The target is CRISPR system Cms protein Csm2.

Target sequence: MTWTQDFQAARKEAQSLSDIEDFSTLVKLAETVGQALQRDDVSSRQLRVLLSETTAGVSRIRRGRTLGLSLSTPNREQQDKAAKREAALLNISLIYNAGREKKGTQSIKLLADLMGSMTGHVNTFEDFKVLRKFSEAIIAYFKFHGGK

Starting minibinder: MSKKGKKLGDLTEEELKKLAKELALEIQATLMLFGLFGAPASELSSSFKKRMRKLKKISLELYDEMLKAYVEVFPGEVDEEFLKDYEELKKKQ

This is the structural model for those sequences.
Amino acid sequence: MTWTQDFQAARKEAQSLSDIEDFSTLVKLAETVGQALQRDDVSSRQLRVLLSETTAGVSRIRRGRTLGLSLSTPNREQQDKAAKREAALLNISLIYNAGREKKGTQSIKLLADLMGSMTGHVNTFEDFKVLRKFSEAIIAYFKFHGGK
Amino acid sequence: MSKKGKKLGDLTEEELKKLAKELALEIQATLMLFGLFGAPASELSSSFKKRMRKLKKISLELYDEMLKAYVEVFPGEVDEEFLKDYEELKKKQ
């Protein structure tokens, strides 16, 4: 297992998700989660319920309102504040669903561990977009491995 | 693959090797992400420890690798159960 040598050499303490210079590491983690979800027979519907908030969240942050009642285009500071709020709400949703699922309990908890940790490192809208990319990668690998 | 409730004693050698690799990859993913952000061990769910315990039962080689990484990511925060194993591993060097 050469990953432990690579991990030791590359170990860093990032302050924000966008500080991760090599997104390929997150893609590898997403593959591991996707495989675990498929192995546990988590349905595509369950997975999309858990992860659709990242796509919806990007839309809400971009528009500045969750109900589509935006009267002005938000500036960067406003988007960053909204991103922090959306990440916190996503974490609450992940914890809630991880506590309620009988099927896929191990893989849903793995997902919650990884994404939950990531939500703590969302300081900007760009960081929240990393969460969306990670969610999309999880779904893609889940389907690649035969998830339905 | 999705063999919930299947006992370890019921698995073939090939199935056990596959399971050990899967557990090691899941442990690795958690350690890599937490290490990248310096996240505290208190944020780990009980599932992480369950994976470590299960890996220990089926592959000491992979368990020892994950144990070294676990200690490295969480210096001073590793549960006593695993820290004891790490200290024993060091004595065999």
């Amino acid at each position: 297992m050469t990953w432990t040598q690579d991990f030791q050499a590359a170990r860093k303490e990032a302050q924000s998700l966008s500080d991760i210079e090599d997104f390929s590491t997150l893609v590898k983690l997403a593959e591991t989660v996707g495989q675990a979800l498929q192995r546990d027979d988590v349905s595509s519907r369950q997975l999309r319920v858990l992860l659709s908030e990242t796509t919806a969240g990007v839309s809400r942050i971009r528009r500045g309102r969750t109900l589509g009642l935006s009267l002005s285009t938000p500036n960067r500071e406003q988007q960053d504040k909204a991103a922090k709020r959306e990440a916190a709400l996503l974490n609450i949703s992940l914890i809630y669903n991880a506590g309620r699922e009988k099927k896929g309990t191990q893989s849903i908890k793995l997902l919650a561990d990884l994404m939950g940790s990531m939500t703590g490192h969302v300081n900007t809208f760009e960081d929240f977009k990393v969460l969306r990319k990670f969610s999309e990668a999880i779904i893609a690998y889940f389907k690649f491995h035969g998830g339905k | 693959m999705s063999k919930k409730g299947k006992k370890l004693g019921d698995l073939t050698e090939e199935e056990l090797k596959k399971l050990a690799k899967e557990l090691a990859l899941e442990i690795q993913a958690t350690l890599m992400l937490f290490g990248l952000f310096g996240a505290p061990a208190s944020e780990l769910s009980s599932s992480f420890k369950k994976r470590m315990r299960k890996l220990k039962k089926i592959s000491l080689e992979l368990y020892d690798e994950m144990l070294k990484a676990y200690v490295e990511v969480f210096p001073g925060e590793v549960d006593e159960e695993f820290l004891k194993d790490y200290e024993e591993l060091k004595k065999k060097q």

Every structure and change in binding described here is a computer prediction, not an experimental observation.

## Variant 1: M66Q

After M66Q, the binder is predicted to hold the target more loosely than the starting sequence does, so the start remains the working design. M66, in binder helix 3, only grazes target M1 and W3. Glutamine cannot be placed reliably, but its polar amide may suit this greasy edge less well.

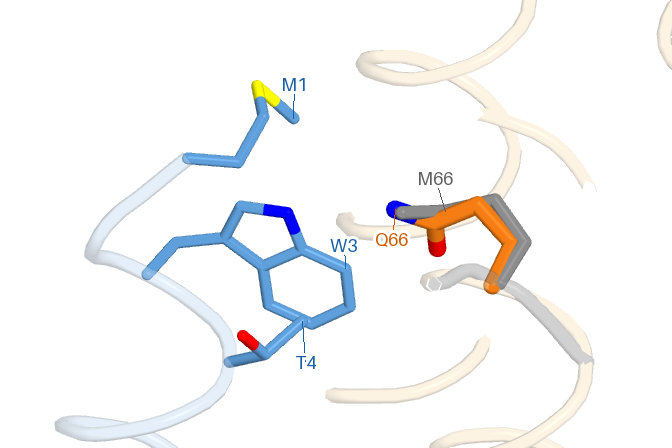
M66Q overlaid on the earlier pose near target M1, W3 and T4, with the old side chain gray, the new one orange and target residues blue. Only one of the repeated predictions is pictured each time, with dashes for its possible hydrogen bonds; the text goes by what most predictions agree on, which may be fewer bonds.

## Variant 2: L33F

The computed verdict on L33F is greatly improved binding. In binder helix 1, leucine rests against target L29, L114 and M118; phenylalanine keeps these partners and adds S117, probably filling the hydrophobic patch more completely.

The binder also shifts. Its K18 and K21 reach target R39, and K18 forms a salt bridge with target D41. It gives up the E22 salt bridge to target R39, the A29 contact with target T32 and the S45 hydrogen bond to target D113. This variant becomes the working design.

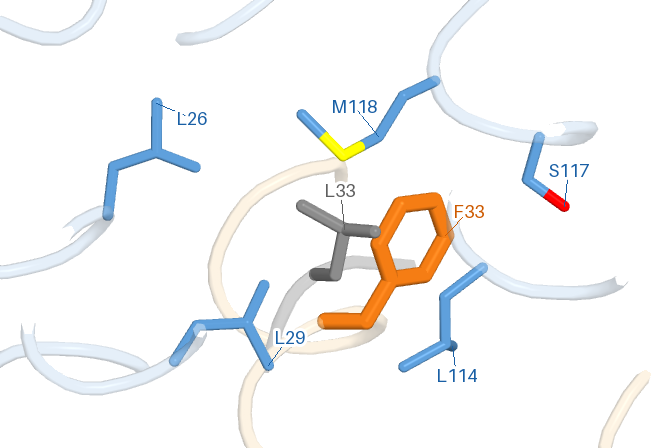
L33F among target L26, L29, L114, S117 and M118.

## Variant 3: L25I and F37Y

With L25I and F37Y, modelled binding is far weaker than in the working design. In binder helix 1, L25 lies against target T32, Q35, A36 and R39, while F37 nestles among target A14, L17, I20, M118 and H121. No dependable complex emerges. Branching near the backbone or a buried hydroxyl could be responsible, and neither swap is kept.

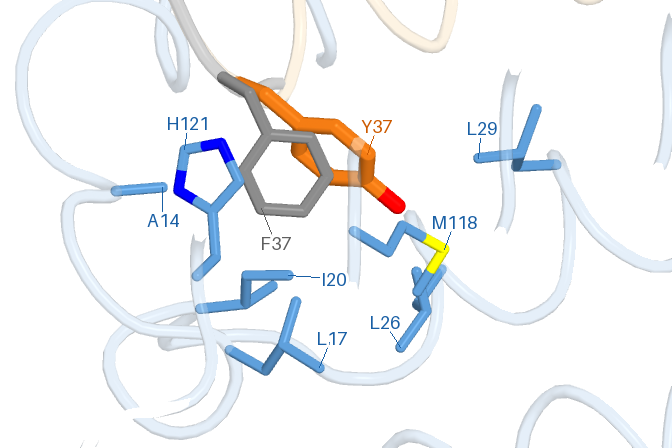
F37Y overlaid on the earlier pose near target L17, I20, M118 and H121.

## Variant 4: F74M

If F74M is built into the binder, the target is predicted to find it a much looser partner, so F74 stays. This binder loop residue leans on target R11, and methionine's placement is uncertain. A flat ring may support arginine better than a flexible chain can.

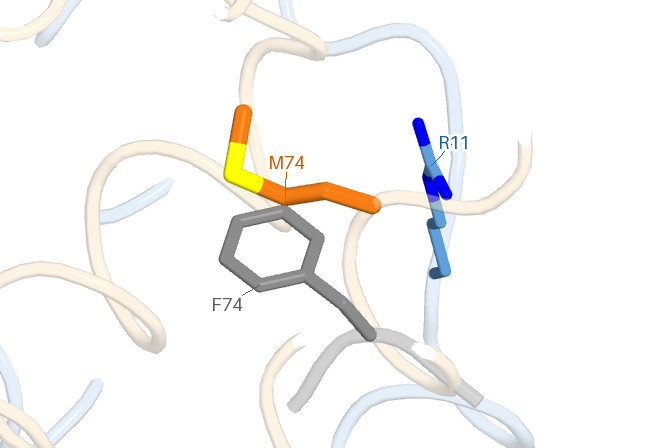
F74M beside target R11.

## Variant 5: E22T and L36K

One would expect the variant with E22T and L36K to bind far more weakly than the working design. In binder helix 1, E22 meets target R39 and D40, and L36 sits among target F7, T25, L26 and L29. The new arrangement is unresolved. Burying lysine's charge is a plausible cost, though E22T may contribute, and both swaps are dropped.

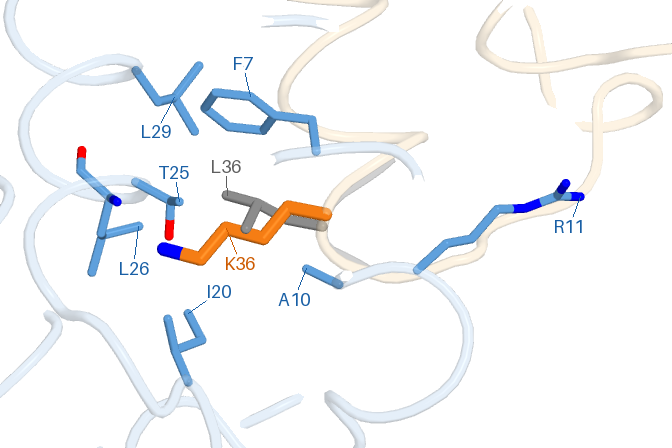
L36K superimposed on the earlier pose near target F7, T25, L26 and L29.

## Variant 6: K21T and E26Y

After K21T and E26Y, the binder's predicted grip is much looser than the working design's. In helix 1, binder K21 touches target R39, while E26 meets target Q106 and L110 and hydrogen-bonds to the S107 backbone. The variant has no trustworthy fit and is set aside. Threonine may be too short, or tyrosine too bulky.

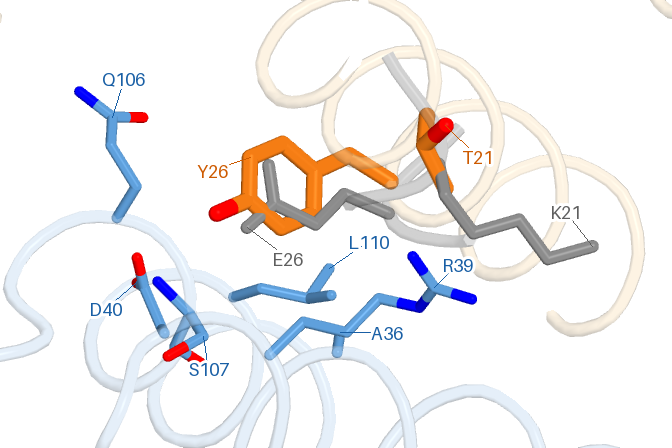
K21T and E26Y near target R39, D40, Q106, S107 and L110.

## Variant 7: L25G

For L25G, the predicted verdict is sharply worsened binding, and leucine is retained. Binder L25 covers the target helix from T32 to R39. The model cannot settle the new complex, but glycine presumably leaves that surface bare and may also loosen binder helix 1.

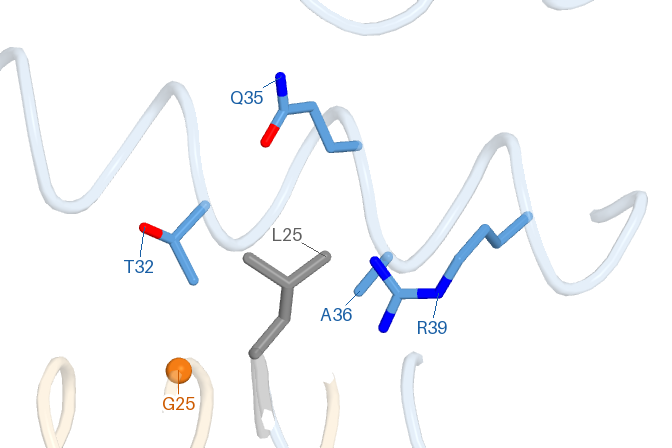
L25G opposite target T32, Q35, A36 and R39.

## Variant 8: F37V and R51L

With F37V and R51L, the computed association is far weaker than in the working design, and neither is adopted. The new contacts are uncertain. Valine probably cannot span the target pocket between L17 and H121 as binder F37 does. In binder helix 2, leucine cannot reproduce the side-chain hydrogen bond from R51 to the backbone of target Q106.

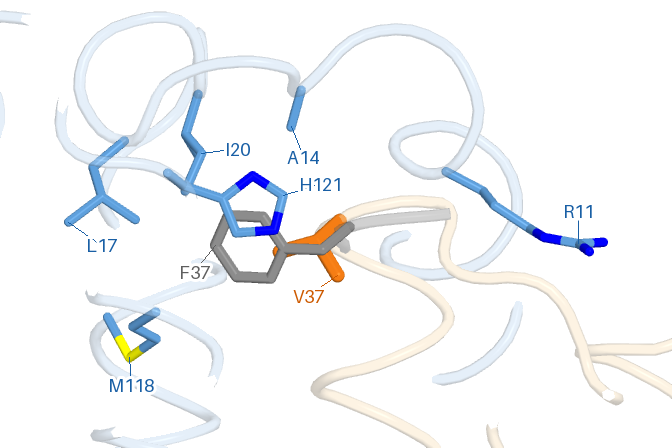
F37V laid over the earlier pose near target A14, L17, I20, M118 and H121.

## Variant 9: A39D and E65Y

Introducing A39D and E65Y is predicted to make the binder a far looser partner. Binder loop residue A39 only brushes target R11, whereas D39 hydrogen-bonds to target S117 and H121. In helix 3, Y65 keeps the contact with target M1 and adds a hydrogen bond to its backbone.

The binder moves, so that its E22 and E26 form salt bridges with target R39 and its G35 backbone bonds to target R11, while its K18 and K21 lose their hold around target R39 and D41. These contacts do not readily explain so large a decline, and both swaps are discarded.

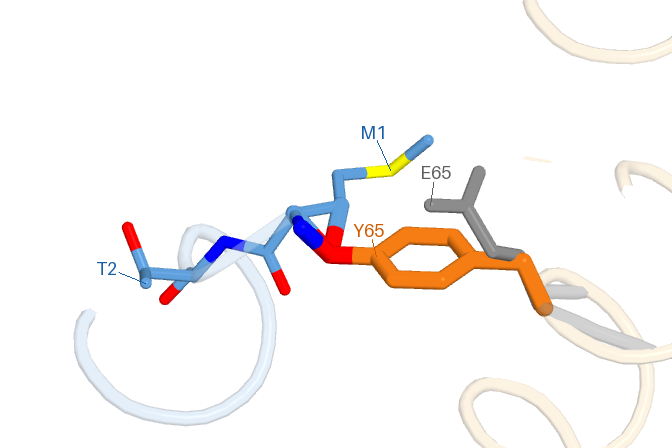
E65Y beside target M1 and T2, with the old binder overlaid on the new pose.

## Variant 10: A69L and P75I

The variant with A69L and P75I is expected to bind much more weakly than the working design. Binder A69, in helix 3, sits against target W3, and loop residue P75 skims target Q8. With no reliable structure, crowding at W3 and a floppier binder loop are both possible causes. Neither swap goes forward.

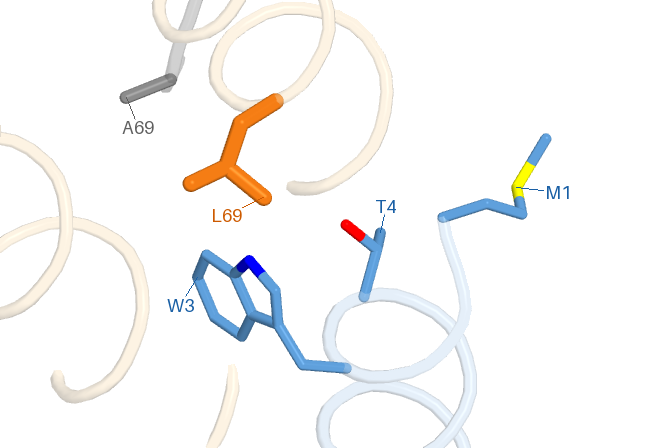
A69L near target M1, W3 and T4.

## Variant 11: Q28N and F34E

After Q28N and F34E, the modelled binder holds on far less tightly than the working design, which stands. In helix 1, binder Q28 contacts target W3 and T32, while F34 has only glancing contact with target R11. The variant's position is unclear. Asparagine may fall short of its partners, or losing the ring may unsettle the binder itself.

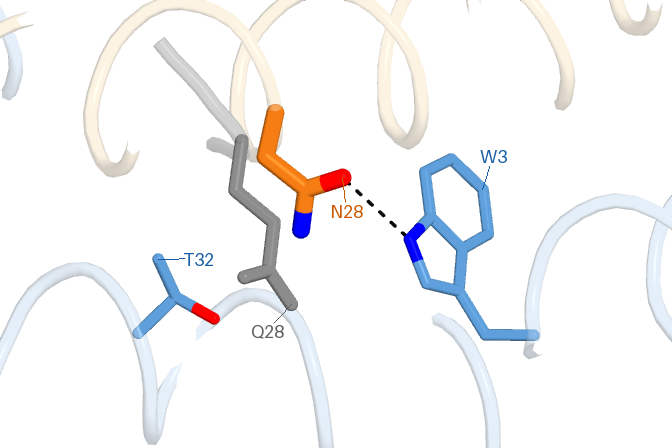
Q28N beside target W3 and T32.

## Variant 12: E22I and E72K

The computed verdict on E22I with E72K is improved binding. In helix 1, binder I22 still meets target R39 and D40, but no longer puts a negative charge beside D40. In helix 3, E72 touches target M1 and hydrogen-bonds to target T4; K72 instead rests on T4 and makes a backbone hydrogen bond to target Q8.

Binder E26 gains hydrogen bonds to target Q106 and S107, and the F37 backbone bonds to that of target A14, although binder K18 leaves target R39. Relief of charge repulsion is a reasonable explanation, but neither swap is tested alone. Both enter the working design.

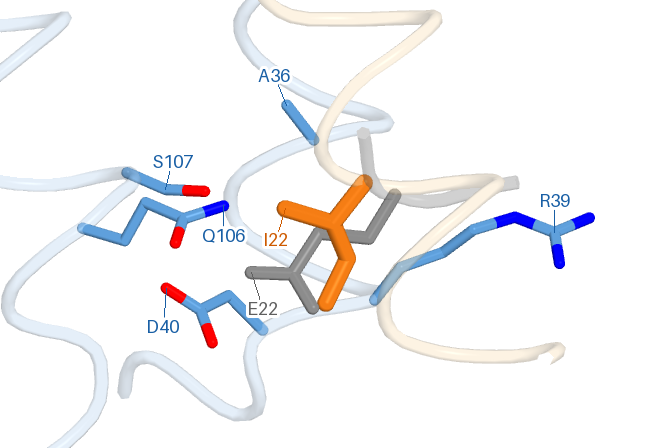
E22I near target A36, R39, D40, Q106 and S107.

## Variant 13: L25N and E43K

With L25N and E43K, predicted binding is far weaker than in the new working design, and both are left behind. Binder L25 lies on target T32, Q35 and A36, whereas loop residue E43 has no lasting target contact. No convincing complex forms, but a polar amide at position 25 seems the likelier cause.

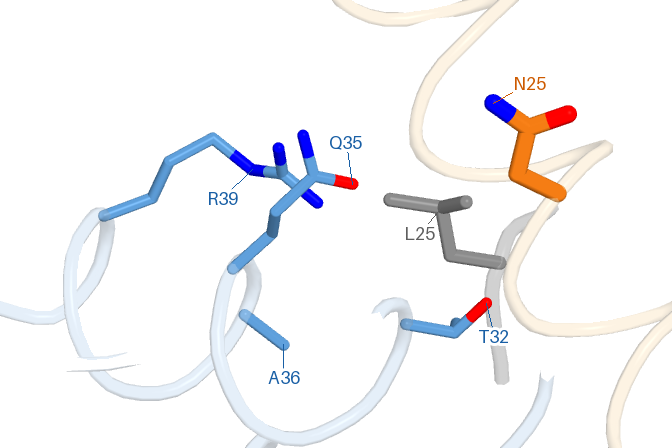
L25N facing target T32, Q35, A36 and R39.

## Variant 14: F33Y

If F33Y is introduced, the target is expected to find the binder a much looser partner, so F33 remains. That ring sits against target L29, L114, S117 and M118. Tyrosine cannot be positioned with confidence, but it adds only a hydroxyl, which suggests that the site lacks the room or a hydrogen-bond partner for one.

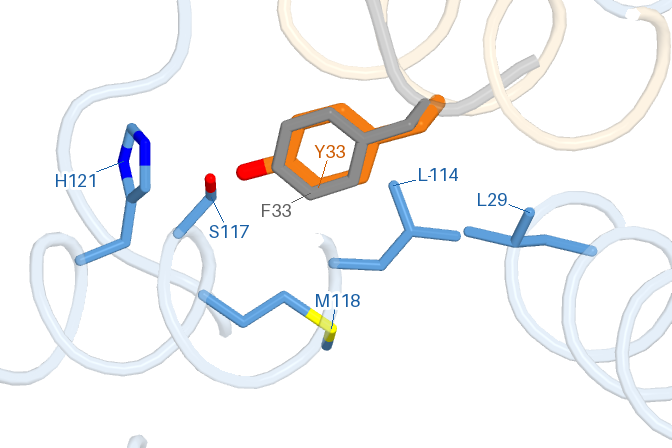
F33Y overlaid on the earlier pose among target L29, L114, S117 and M118.

## Variant 15: F37V and R51T

One would expect F37V with R51T to bind far more weakly than the working design. Binder R51 now only grazes target Q106 and L110, while F37 engages target L17, I20, M118 and H121. The new geometry is uncertain. Both valine variants fare poorly, which points toward the lost ring without isolating it. Neither swap is kept.

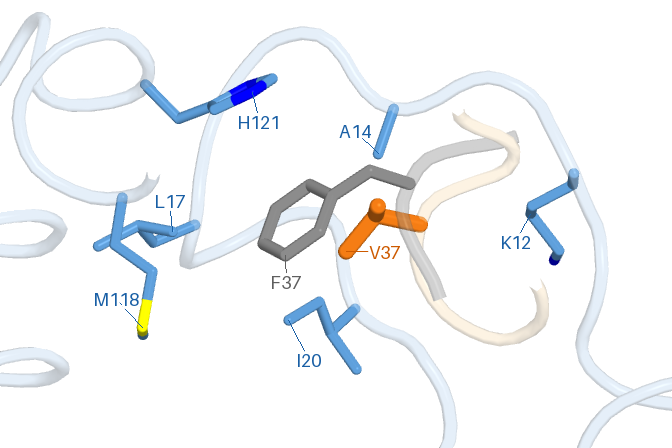
F37V superimposed on the earlier pose near target L17, I20, M118 and H121.

## Variant 16: F37S

After F37S, the binder's computed hold is much looser than the working design's, and F37 stays. The model finds no settled arrangement. Small, polar serine probably leaves target L17, I20 and M118 uncovered, and this lone swap shows that the binder's ring matters to the prediction in its own right.

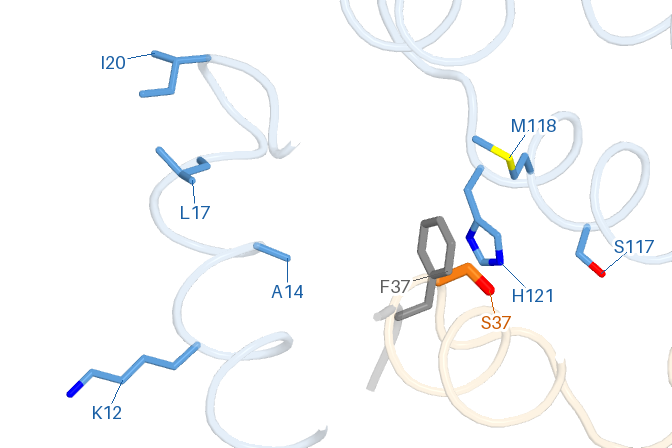
F37S near target A14, L17, I20, M118 and H121.

## Variant 17: L25W

For L25W, the modelled verdict is greatly worsened binding, and the swap is rejected. Binder L25 fits against target T32, Q35 and A36, while tryptophan has no assured placement. Its broad ring may simply be too large to lie between the two helices.

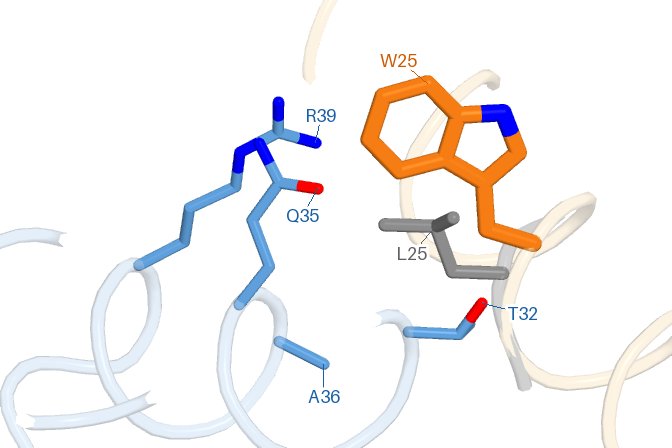
L25W against target T32, Q35, A36 and R39.

## What Csm2 wants from a binder

The best design is variant 12, which carries E22I, L33F and E72K and is predicted to bind far better than the start.

Final sequence: MSKKGKKLGDLTEEELKKLAKILALEIQATLMFFGLFGAPASELSSSFKKRMRKLKKISLELYDEMLKAYVKVFPGEVDEEFLKDYEELKKKQ

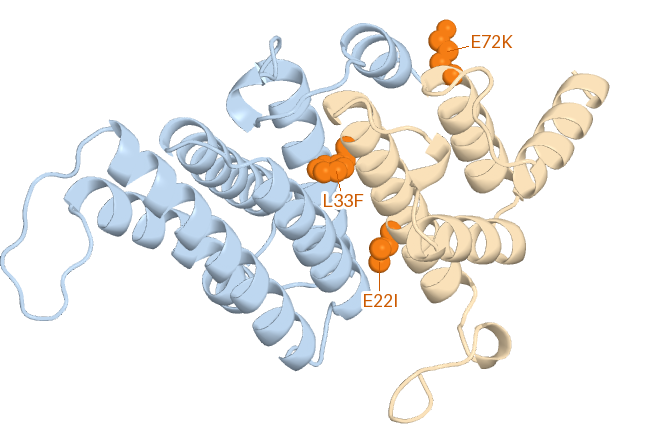
The whole final complex, with the target pale blue, the binder pale orange and side chains that differ from the start as orange spheres.

The predictions favor a closely fitted hydrophobic face on binder helix 1. Position 33 prefers phenylalanine to leucine or tyrosine against target L29, L114 and M118. Position 37 does best with phenylalanine near target L17 and I20, and position 25 with leucine against target T32 and A36. Binder M32 and L36 complete this face, while the loop's F74 is favored over methionine beside target R11.

Evidence at the rim comes mostly from paired swaps and is less certain. It favors isoleucine at binder position 22 beside target D40 together with lysine at 72, a hydrogen-bonding E26 toward target Q106 and S107, and a small A69 against target W3. The predictions disfavor polar groups in the hydrophobic face, shrinking its anchors or oversizing position 25, and extra hydrogen bonds alone do not ensure tighter modelled binding.